# Reading a Minibinder Interface on CoA Pyrophosphatase

The target is a bacterial CoA pyrophosphatase, and the binder is a 63-residue minibinder.

Target sequence: MTEQQLATALANHKYQPLFFPGGVRAAVLCPLFIHEDEAHLLLIKRSQELRHHKGEISFPGGVKDGHDNSLLDTCLRETEEEVGIRSEDITIIGRLDEVNTTTGFLVSPFLGLIPHPYPFQLNSGEVEHLITVPIAKFAETSCQYEFYYFNGRRLIPLIAYRIDNQIIWGATARVIEKLVAMLRKCQLLTGAA

Starting binder, the first reference: MSEEIKEILKALKENYNIALVKDKNGEFYVIAADADPSKLIKMFVEHGGEKLTKEEFDELLKI

Folding the sequences together gives this model.
């Protein structure tokens, strides 16, 4: 897989916005790079010192604030704040379908190519460490779990991924699921399970 | 309906934190604990859950 193939696939993808009135708008960057002809995702392990989402695996990103002119500005600002990737070093190549969280967030995922290697500067108040995963790994059924969580009223379907000893769930897992599905549709993944 | 299914249904109605799981091998499980969704997922991956037949799993999905 090359950067051009990946960019072409995403340029042809028509992302689906989600109608979620009253939801808090958030944006994430899905940082991508090609290494040894494979696309890799960059993820962060959230700091254990956080009030919410402590120790979770997520994409860089956050809530839109009053200084952001767009959700793109949100994802770029938060990415630089959290992991030190300068906006000028990110090439935005597309968007994925929006997802909502059980906590009332509406998340807009942006896909961006980053240089590899990169001199990251981690914000230790937000980020414990970085995690890099070949995207094809998520397409393997051996890492996938289908959960149906009972919230007291109904069963809610959840997907989770186990990568080594890390568990990826929630909005992050749903975004990854959509990315994998799009790449399979474009025949850019070689490892069907 | 097995007695195990009846106990699971009772637990669901009492609002315990319960998840039904289809694992990587296509096997079916239930797990319950006083834990939020992230902890239930982690507990299942680390310790497993109570095994179900496909019929039991499908019946519980109908709730």
């Amino acid at each position: 897989m090359t950067e051009q193939q990946l960019a072409t696939a995403l340029a042809n993808h028509k992302y689906q916005p989600l109608f979620f009135p009253g939801g808090v708008r958030a944006a994430v960057l899905c940082p991508l790079f090609i290494h040894e002809d494979e696309a890799h995702l960059l993820l962060i392990k959230r700091s254990q010192e956080l009030r919410h989402h402590k120790g979770e695996i997520s994409f860089p990103g956050g809530v839109k604030d009053g200084h952001d002119n767009s959700l793109l500005d949100t994802c770029l600002r938060e990415t630089e704040e959290e992991v030190g990737i300068r906006s000028e070093d990110i090439t935005i190549i597309g968007r994925l379908d929006e997802v909502n969280t059980t906590t009332g967030f509406l998340v807009s995922p942006f896909l961006g190519l980053i240089p590899h290697p990169y001199p990251f500067q981690l914000n230790s108040g937000e980020v414990e460490h970085l995690i890099t995963v070949p995207i094809a790994k998520f397409a393997e059924t051996s890492c996938q779990y289908e959960f149906y969580y009972f919230n007291g009223r109904r069963l809610i379907p959840l997907i989770a991924y186990r990568i080594d000893n890390q568990i990826i769930w929630g909005a992050t897992a749903r975004v990854i699921e959509k990315l994998v599905a799009m790449l399979r549709k474009c025949q850019l993944l070689t490892g069907a399970a | 309906m097995s007695e195990e299914i009846k106990e699971i249904l009772k637990a669901l109605k009492e609002n315990y934190n319960i998840a039904l799981v289809k694992d990587k091998n296509g096997e079916f499980y239930v797990i319950a604990a006083d834990a939020d969704p992230s902890k239930l997922i982690k507990m299942f991956v680390e310790h497993g859950g109570e095994k179900l037949t496909k019929e039991e799993f499908d019946e519980l999905l109908k709730i």

Both the structures and the changes in binding described here are a computational model's predictions, not laboratory observations.

## N15K, D23P, F44L and F57M

What happens when four edits land together: N15K in a loop, D23P in strand 1, F44L in helix 2 and F57M in helix 3?

The design ranks far worse than the reference, so none of the four is kept. In the reference, binder D23 lies against target Y145, F44 against target Y145 and F147, and F57 against target Y148, while N15 has no steady partner. The edited design gives no reliable pose, so its new contacts are unknown. Losing two aromatic side chains that face aromatic target residues may contribute, but the four edits can't be separated.

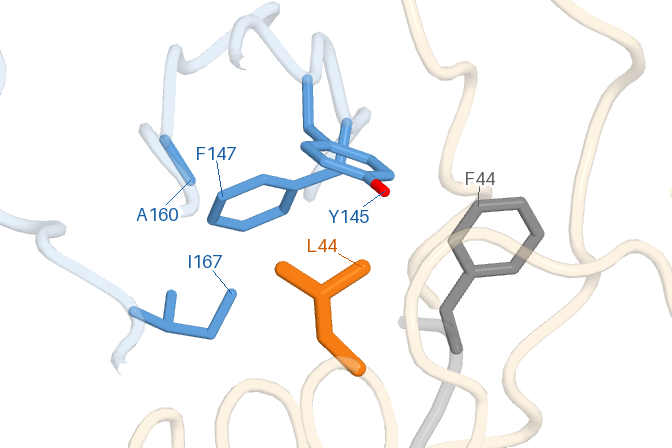
The F44L edit in close-up, with the old side chain gray, the new one orange and target residues Y145, F147, A160 and I167 in blue. Throughout, dashed lines are the polar contacts of just the one model drawn; a bond that most other predictions lack is treated as absent in the text.

## Y16H, L20Y, V21N and K22R

The reference is still the starting design. How does it respond to Y16H in a loop together with L20Y, V21N and K22R along strand 1?

The modelled interface deteriorates badly, and the reference stands. Before the edits, L20 and K22 make backbone hydrogen bonds with target Y148 and E146. The L20 side chain also touches target L155, K22 touches E146, and V21 rests on target F147; Y16 has no steady contact. No dependable pose emerges afterwards. One plausible factor is V21N, which would put a polar group where a greasy one met F147, though the edits were never tested apart.

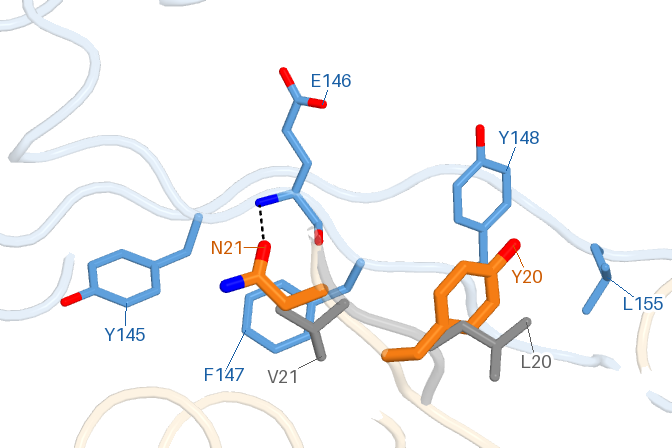
The L20Y and V21N edits in close-up, with target residues Y145, E146, F147, Y148 and L155.

## I41T and F57L

Two edits this time: I41T in helix 2 and F57L in helix 3. Is the pair expected to help or hurt?

It is expected to hurt, and by a large margin, so both are dropped. Binder I41 sits against target F147 and W169 in the reference, and F57 against target Y148. The model offers no trustworthy placement for T41 or L57. Threonine is smaller and more polar than isoleucine, which probably suits two large aromatic neighbours less well, but the share owed to F57L stays unknown.

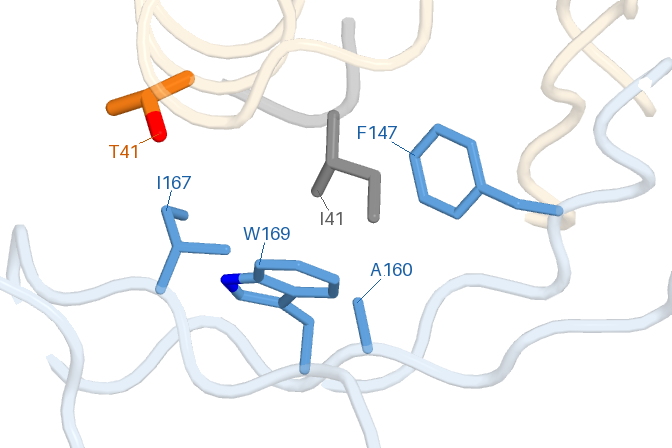
The I41T edit laid onto the earlier design's pose, with target residues F147, A160, I167 and W169.

## L20Y, P37L, L60P and L61A

Would you expect a gain or a loss from L20Y in strand 1, P37L in helix 2, and L60P and L61A in helix 3?

This design is a poorer predicted binder, and the reference remains unchanged. In that reference, L20 pairs through its backbone with target Y148 and touches L155, P37 meets target Y149, L61 meets Y148, and L60 only grazes L155. The edited version has no pose firm enough to read. Cutting L61 down to alanine removes greasy bulk near Y148, a possible cost, yet any of the four edits could be responsible.

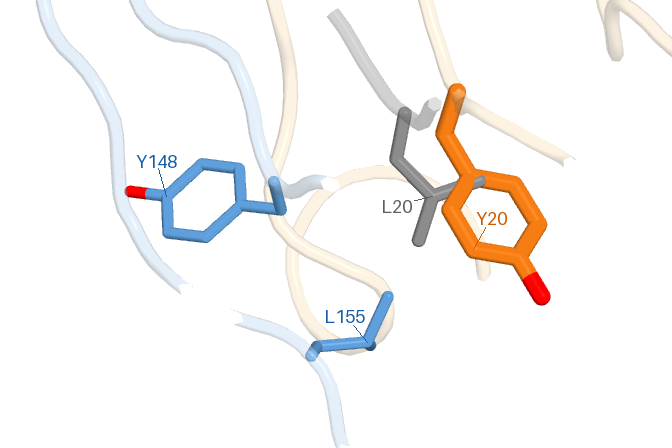
The L20Y edit laid onto the earlier design's pose, with target residues Y148 and L155.

## L20Y

Now L20Y is made alone in strand 1. What does it do by itself?

Predicted binding is reduced, and leucine stays at position 20. This time the loss belongs to one edit. The reference leucine contacts target L155 with its side chain, while its backbone bonds to target Y148. The tyrosine version yields no confident structure, so it can't be seen which of these contacts survives. A likely reason is that tyrosine is bulkier and carries a polar hydroxyl, a poorer match for a leucine neighbour.

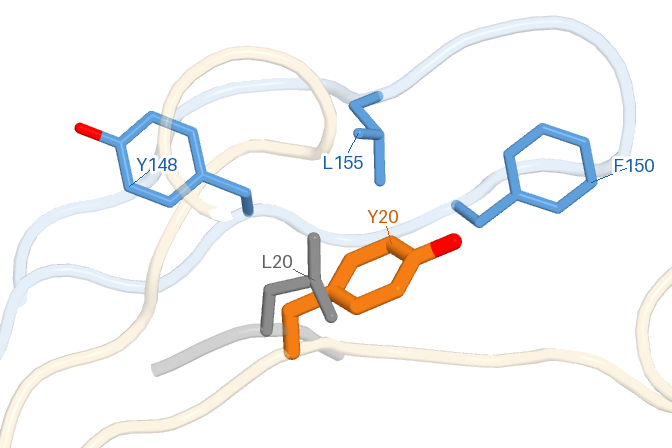
The L20Y edit laid onto the earlier design's pose, with target residues Y148, F150 and L155.

## A19L

One position earlier in strand 1, a small residue becomes a larger greasy one: A19L. Does the interface gain?

It does: the design ranks better, and A19L is carried forward into a new reference. The original alanine just brushes target F147, Y148 and Y149. The leucine settles firmly against F147, and binder I63, at the far end of the chain, now touches target F150. The extra greasy surface beside F147 probably accounts for the improvement.

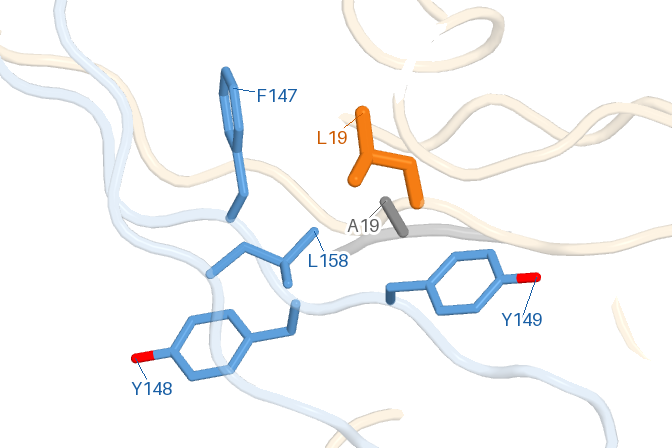
The A19L edit in close-up, with target residues F147, Y148, Y149 and L158.

## L20V

With L19 now in the reference, position 20 is edited again, to a smaller greasy residue: L20V. Is valine an acceptable stand-in?

The prediction says no; the design ranks far worse, and L20 is retained. In the reference this leucine touches target Y148 and L155 and shares a backbone hydrogen bond with Y148. The valine design comes back without a reliable pose. Valine is greasy but shorter, so it may fill the space less well. Together with the L20Y result, this suggests that both size and greasiness count here.

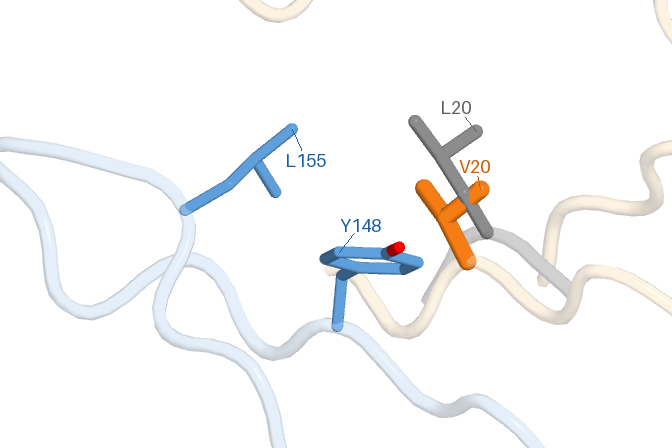
The L20V edit in close-up, with target residues Y148 and L155.

## L19F and F57W

Two side chains grow larger here: L19F in strand 1 and F57W in helix 3. Does more aromatic surface mean better binding?

Not in this prediction. The pair is a much poorer predicted binder, and the reference keeps L19 and F57. Those residues rest against target F147 and Y148 respectively. No settled pose is available for the replacements, so there are no new contacts to compare. Excess bulk is a reasonable suspicion, but nothing shows which edit does the damage.

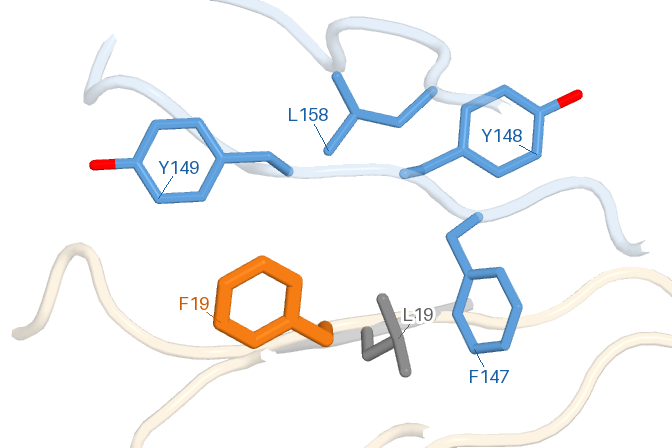
The L19F edit in close-up, with target residues F147, Y148, Y149 and L158.

## I18L and V45F

Next come I18L in strand 1 and V45F in helix 2. How does the pair fare?

The modelled interface improves, and both edits join the reference. Residue 18 keeps its backbone hydrogen bond with target F150, and its new leucine side chain also touches F150. At position 45, valine reached only target I167; phenylalanine touches I167 along with Y145, F147 and R162. The broader greasy contact likely helps, although the gain can't be divided between the two edits.

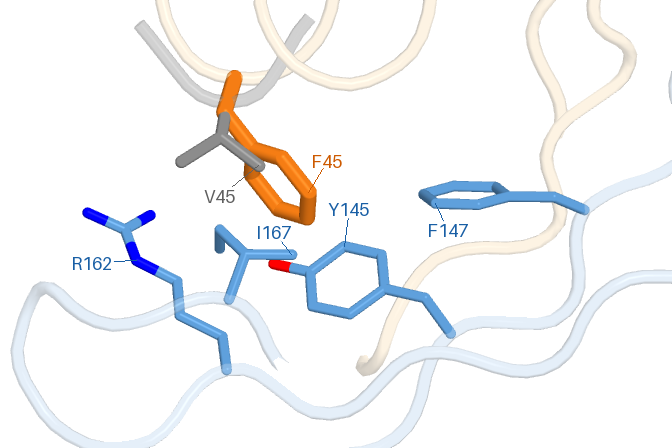
The V45F edit in close-up, with target residues Y145, F147, R162 and I167.

## L12V

Helix 1 has been untouched so far. What does L12V change?

Very little: predicted binding is essentially unchanged, and L12 stays in the reference. The leucine has no steady target contact in this reference, whereas the valine touches target F150. That added contact brings no predicted benefit. Since both residues are greasy and fairly similar in size, this edge of the interface may simply be tolerant.

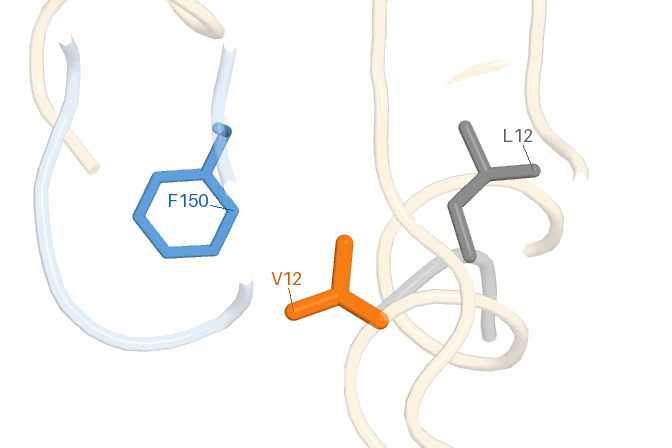
The L12V edit in close-up, with target residue F150.

## K22R

In strand 1, K22R exchanges one positively charged side chain for another. Does the model distinguish them?

Hardly at all. The design ranks about level with the reference, which keeps its lysine. Both versions touch target E146 and hold the backbone hydrogen bond with it. Each offers a positive charge to an acidic residue, which plausibly explains why they are interchangeable.

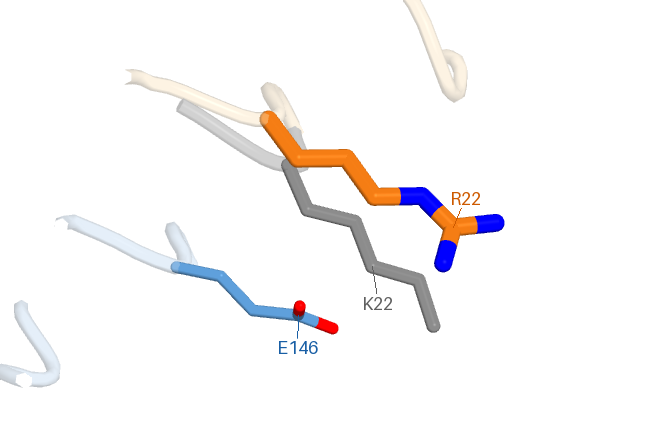
The K22R edit in close-up, with target residue E146.

## L18S, K22F, F57Y and L61M

Four edits again: L18S and K22F in strand 1, F57Y and L61M in helix 3. What becomes of the reference?

It survives, because the edited design ranks worse. S18 gives up the backbone bond and side-chain contact with target F150, touching Y149 instead. F22 loses both its contacts with E146 and turns to target Y145 and F147. Y57 merely skims Y148, while M61 keeps the leucine's contacts with Y148 and L155. The strand's pairing also shifts: L19 and V21 now bond through their backbones to F150 and Y148, and L20 loses its bond. Giving up the positive charge near E146 may matter, but the bundle hides each edit's share.

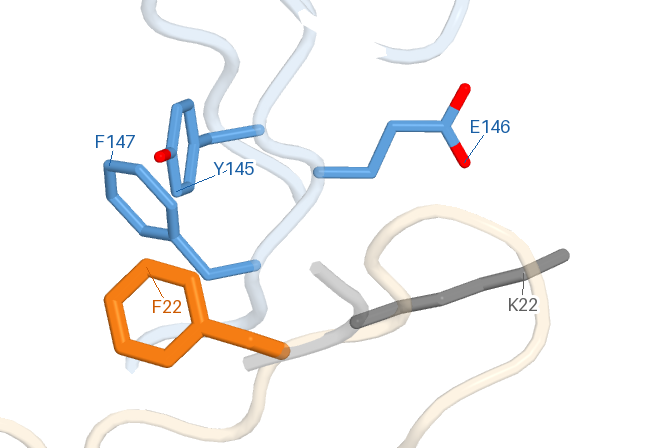
The K22F edit in close-up, with target residues Y145, E146 and F147.

## S38A

In helix 2, S38A removes a single hydroxyl group. Is it missed?

Apparently not; predicted binding stays about the same, and the serine is kept. Either residue touches target W169. Both are small, and the hydroxyl makes no recorded hydrogen bond to the target, so its loss probably costs little.

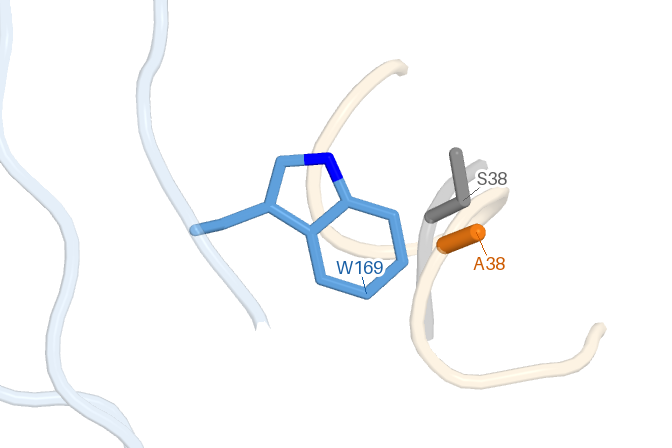
The S38A edit in close-up, with target residue W169.

## F45V and L61F

Here F45V in helix 2 returns position 45 to its starting residue, while L61F enlarges a residue in helix 3. Better or worse?

Far worse, so F45 and L61 both remain. V45 keeps target I167 but loses Y145, F147 and R162. F61 holds on to L155 and gives up Y148, and binder I41 no longer touches F147. The smaller side chain at 45 covers less of the target, a likely handicap, though L61F may be equally to blame.

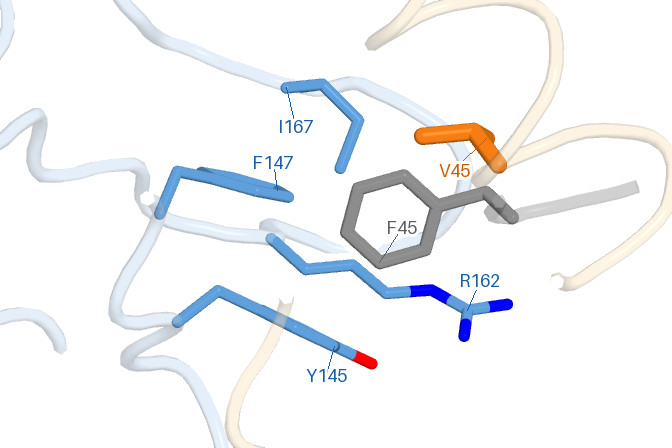
The F45V edit in close-up, with target residues Y145, F147, R162 and I167.

## L18M, D23K, P37L and F45M

L18M and D23K in strand 1 are combined with P37L and F45M in helix 2. Where does this leave the design?

It ranks better, and all four edits enter the reference. M18 preserves both contacts with target F150, and K23 still touches Y145. L37 keeps Y149 and adds target L158 and W169. M45 retains R162 and I167 but releases Y145 and F147. Nearby, binder V21 gains Y145, and K24 trades S142 for T141 and Q144. The greater greasy reach of L37 is a plausible source of the gain, but this design alone can't prove it.

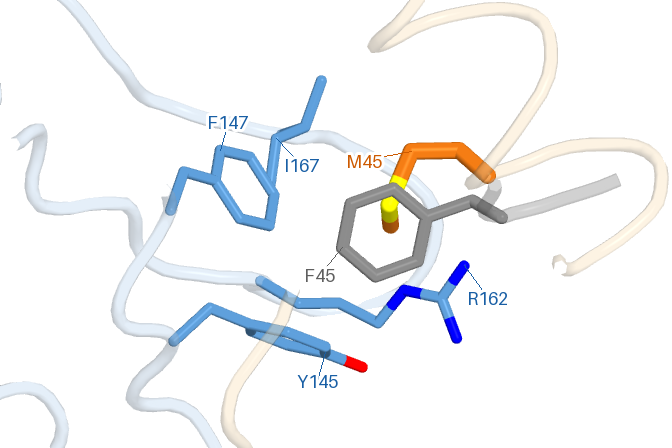
The F45M edit in close-up, with target residues Y145, F147, R162 and I167.

## L37A

Position 37 in helix 2 is now edited alone, from leucine to alanine: L37A. How much does the side chain matter?

A great deal, according to the model: the design ranks far worse, and L37 stays. Alanine still touches target Y149 but no longer reaches L158 or W169. Its smaller greasy surface is the likely reason. Because nothing else is edited, the predicted loss can be assigned to this position.

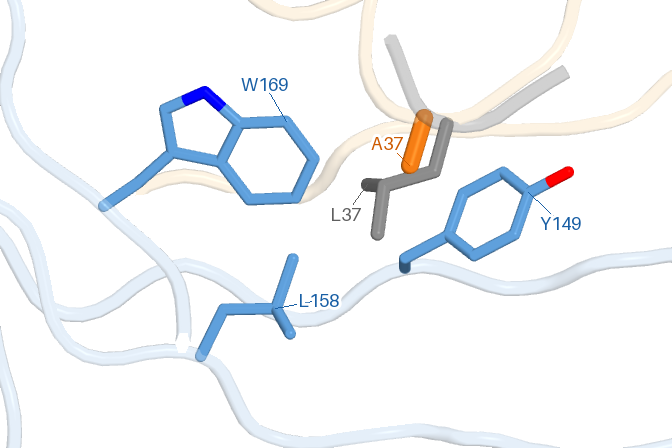
The L37A edit in close-up, with target residues Y149, L158 and W169.

## K22H

Arginine and phenylalanine have already appeared at position 22. What about histidine, in K22H?

This single edit is expected to hurt severely, and the lysine is kept. H22 loses the backbone hydrogen bond and side-chain contact with target E146, leaning on Y145 and F147 instead. Histidine is mostly uncharged at neutral pH, so it probably answers the acidic E146 less well than lysine or arginine.

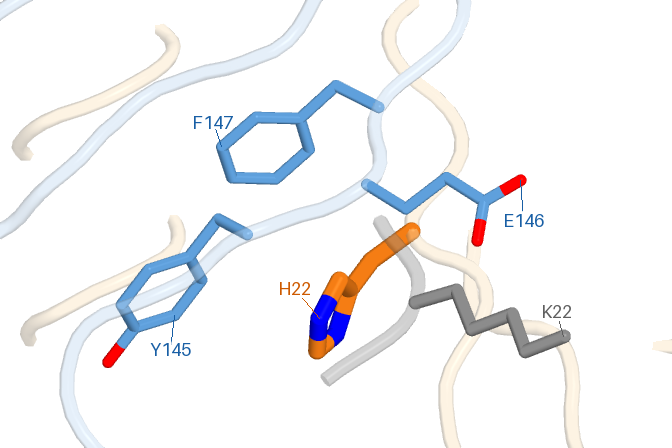
The K22H edit in close-up, with target residues Y145, E146 and F147.

## L37I, I41V, M45E and L60K

Three helix 2 edits, L37I, I41V and M45E, join L60K in helix 3. Does the reference hold?

It holds; the edited design is a far poorer predicted binder. The reference has L37 on target Y149, L158 and W169, I41 on F147, I167 and W169, and M45 on R162 and I167, with L60 barely reaching L155. None of the replacements has a dependable pose. Placing a charged glutamate beside greasy I167 may be costly, even with basic R162 close by, but the four effects can't be untangled.

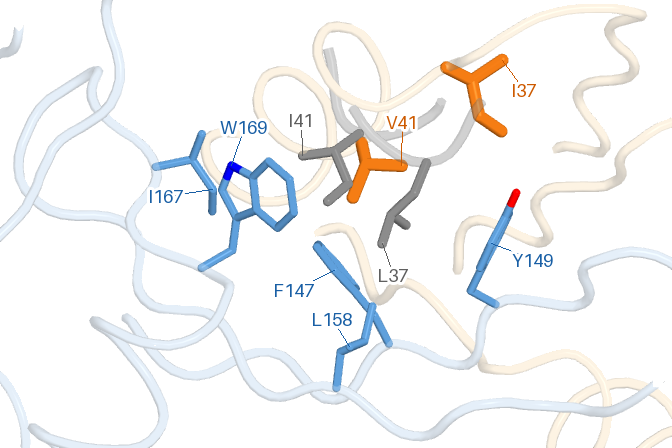
The L37I and I41V edits laid onto the earlier design's pose, with target residues F147, Y149, L158, I167 and W169.

## The final design

The best design overall is the one that gained L18M, D23K, P37L and F45M on top of A19L. It ranks far better than the starting design, and its predicted interface is confident. Relative to the start, it carries I18M, A19L, D23K, P37L and V45M.

Final binder sequence: MSEEIKEILKALKENYNMLLVKKKNGEFYVIAADADLSKLIKMFMEHGGEKLTKEEFDELLKI

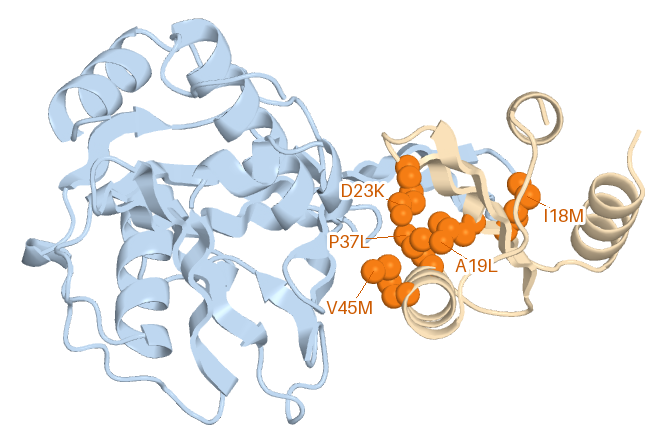
The whole final complex, with the target pale blue, the binder pale orange and the side chains that differ from the start shown as orange spheres.

## What this target wants from a binder

The predictions favor a binder strand running alongside target residues E146 to F150, backed by greasy helix residues. In that strand, position 20 favors leucine: tyrosine and valine each lose when tested alone. Position 19 favors leucine over alanine, while phenylalanine appears only in a losing pair. Position 18 accepts leucine or methionine within improving combinations; serine appears in a losing one.

Position 22 calls for a positive charge facing E146. Lysine and arginine are nearly equivalent, histidine is much worse, and phenylalanine falls within a losing group. Lysine at 23 belongs to an improving group, so its own value is unproven.

On helix 2, position 37 needs greasy reach toward Y149, L158 and W169, and trimming leucine to alanine is costly. Position 45 does well with phenylalanine or methionine in improving combinations, while valine and glutamate coincide with losses. Keeping I41, F57 and L61 is the cautious choice, since every design that edits them ranks worse, though always alongside other edits. Positions 12 and 38 tolerate the small changes tried.

What the predictions advise against is shrinking L37, resizing L20 or removing the positive charge at 22. Bulk is not a reliable remedy either: greasy side chains seem to help only where they fit.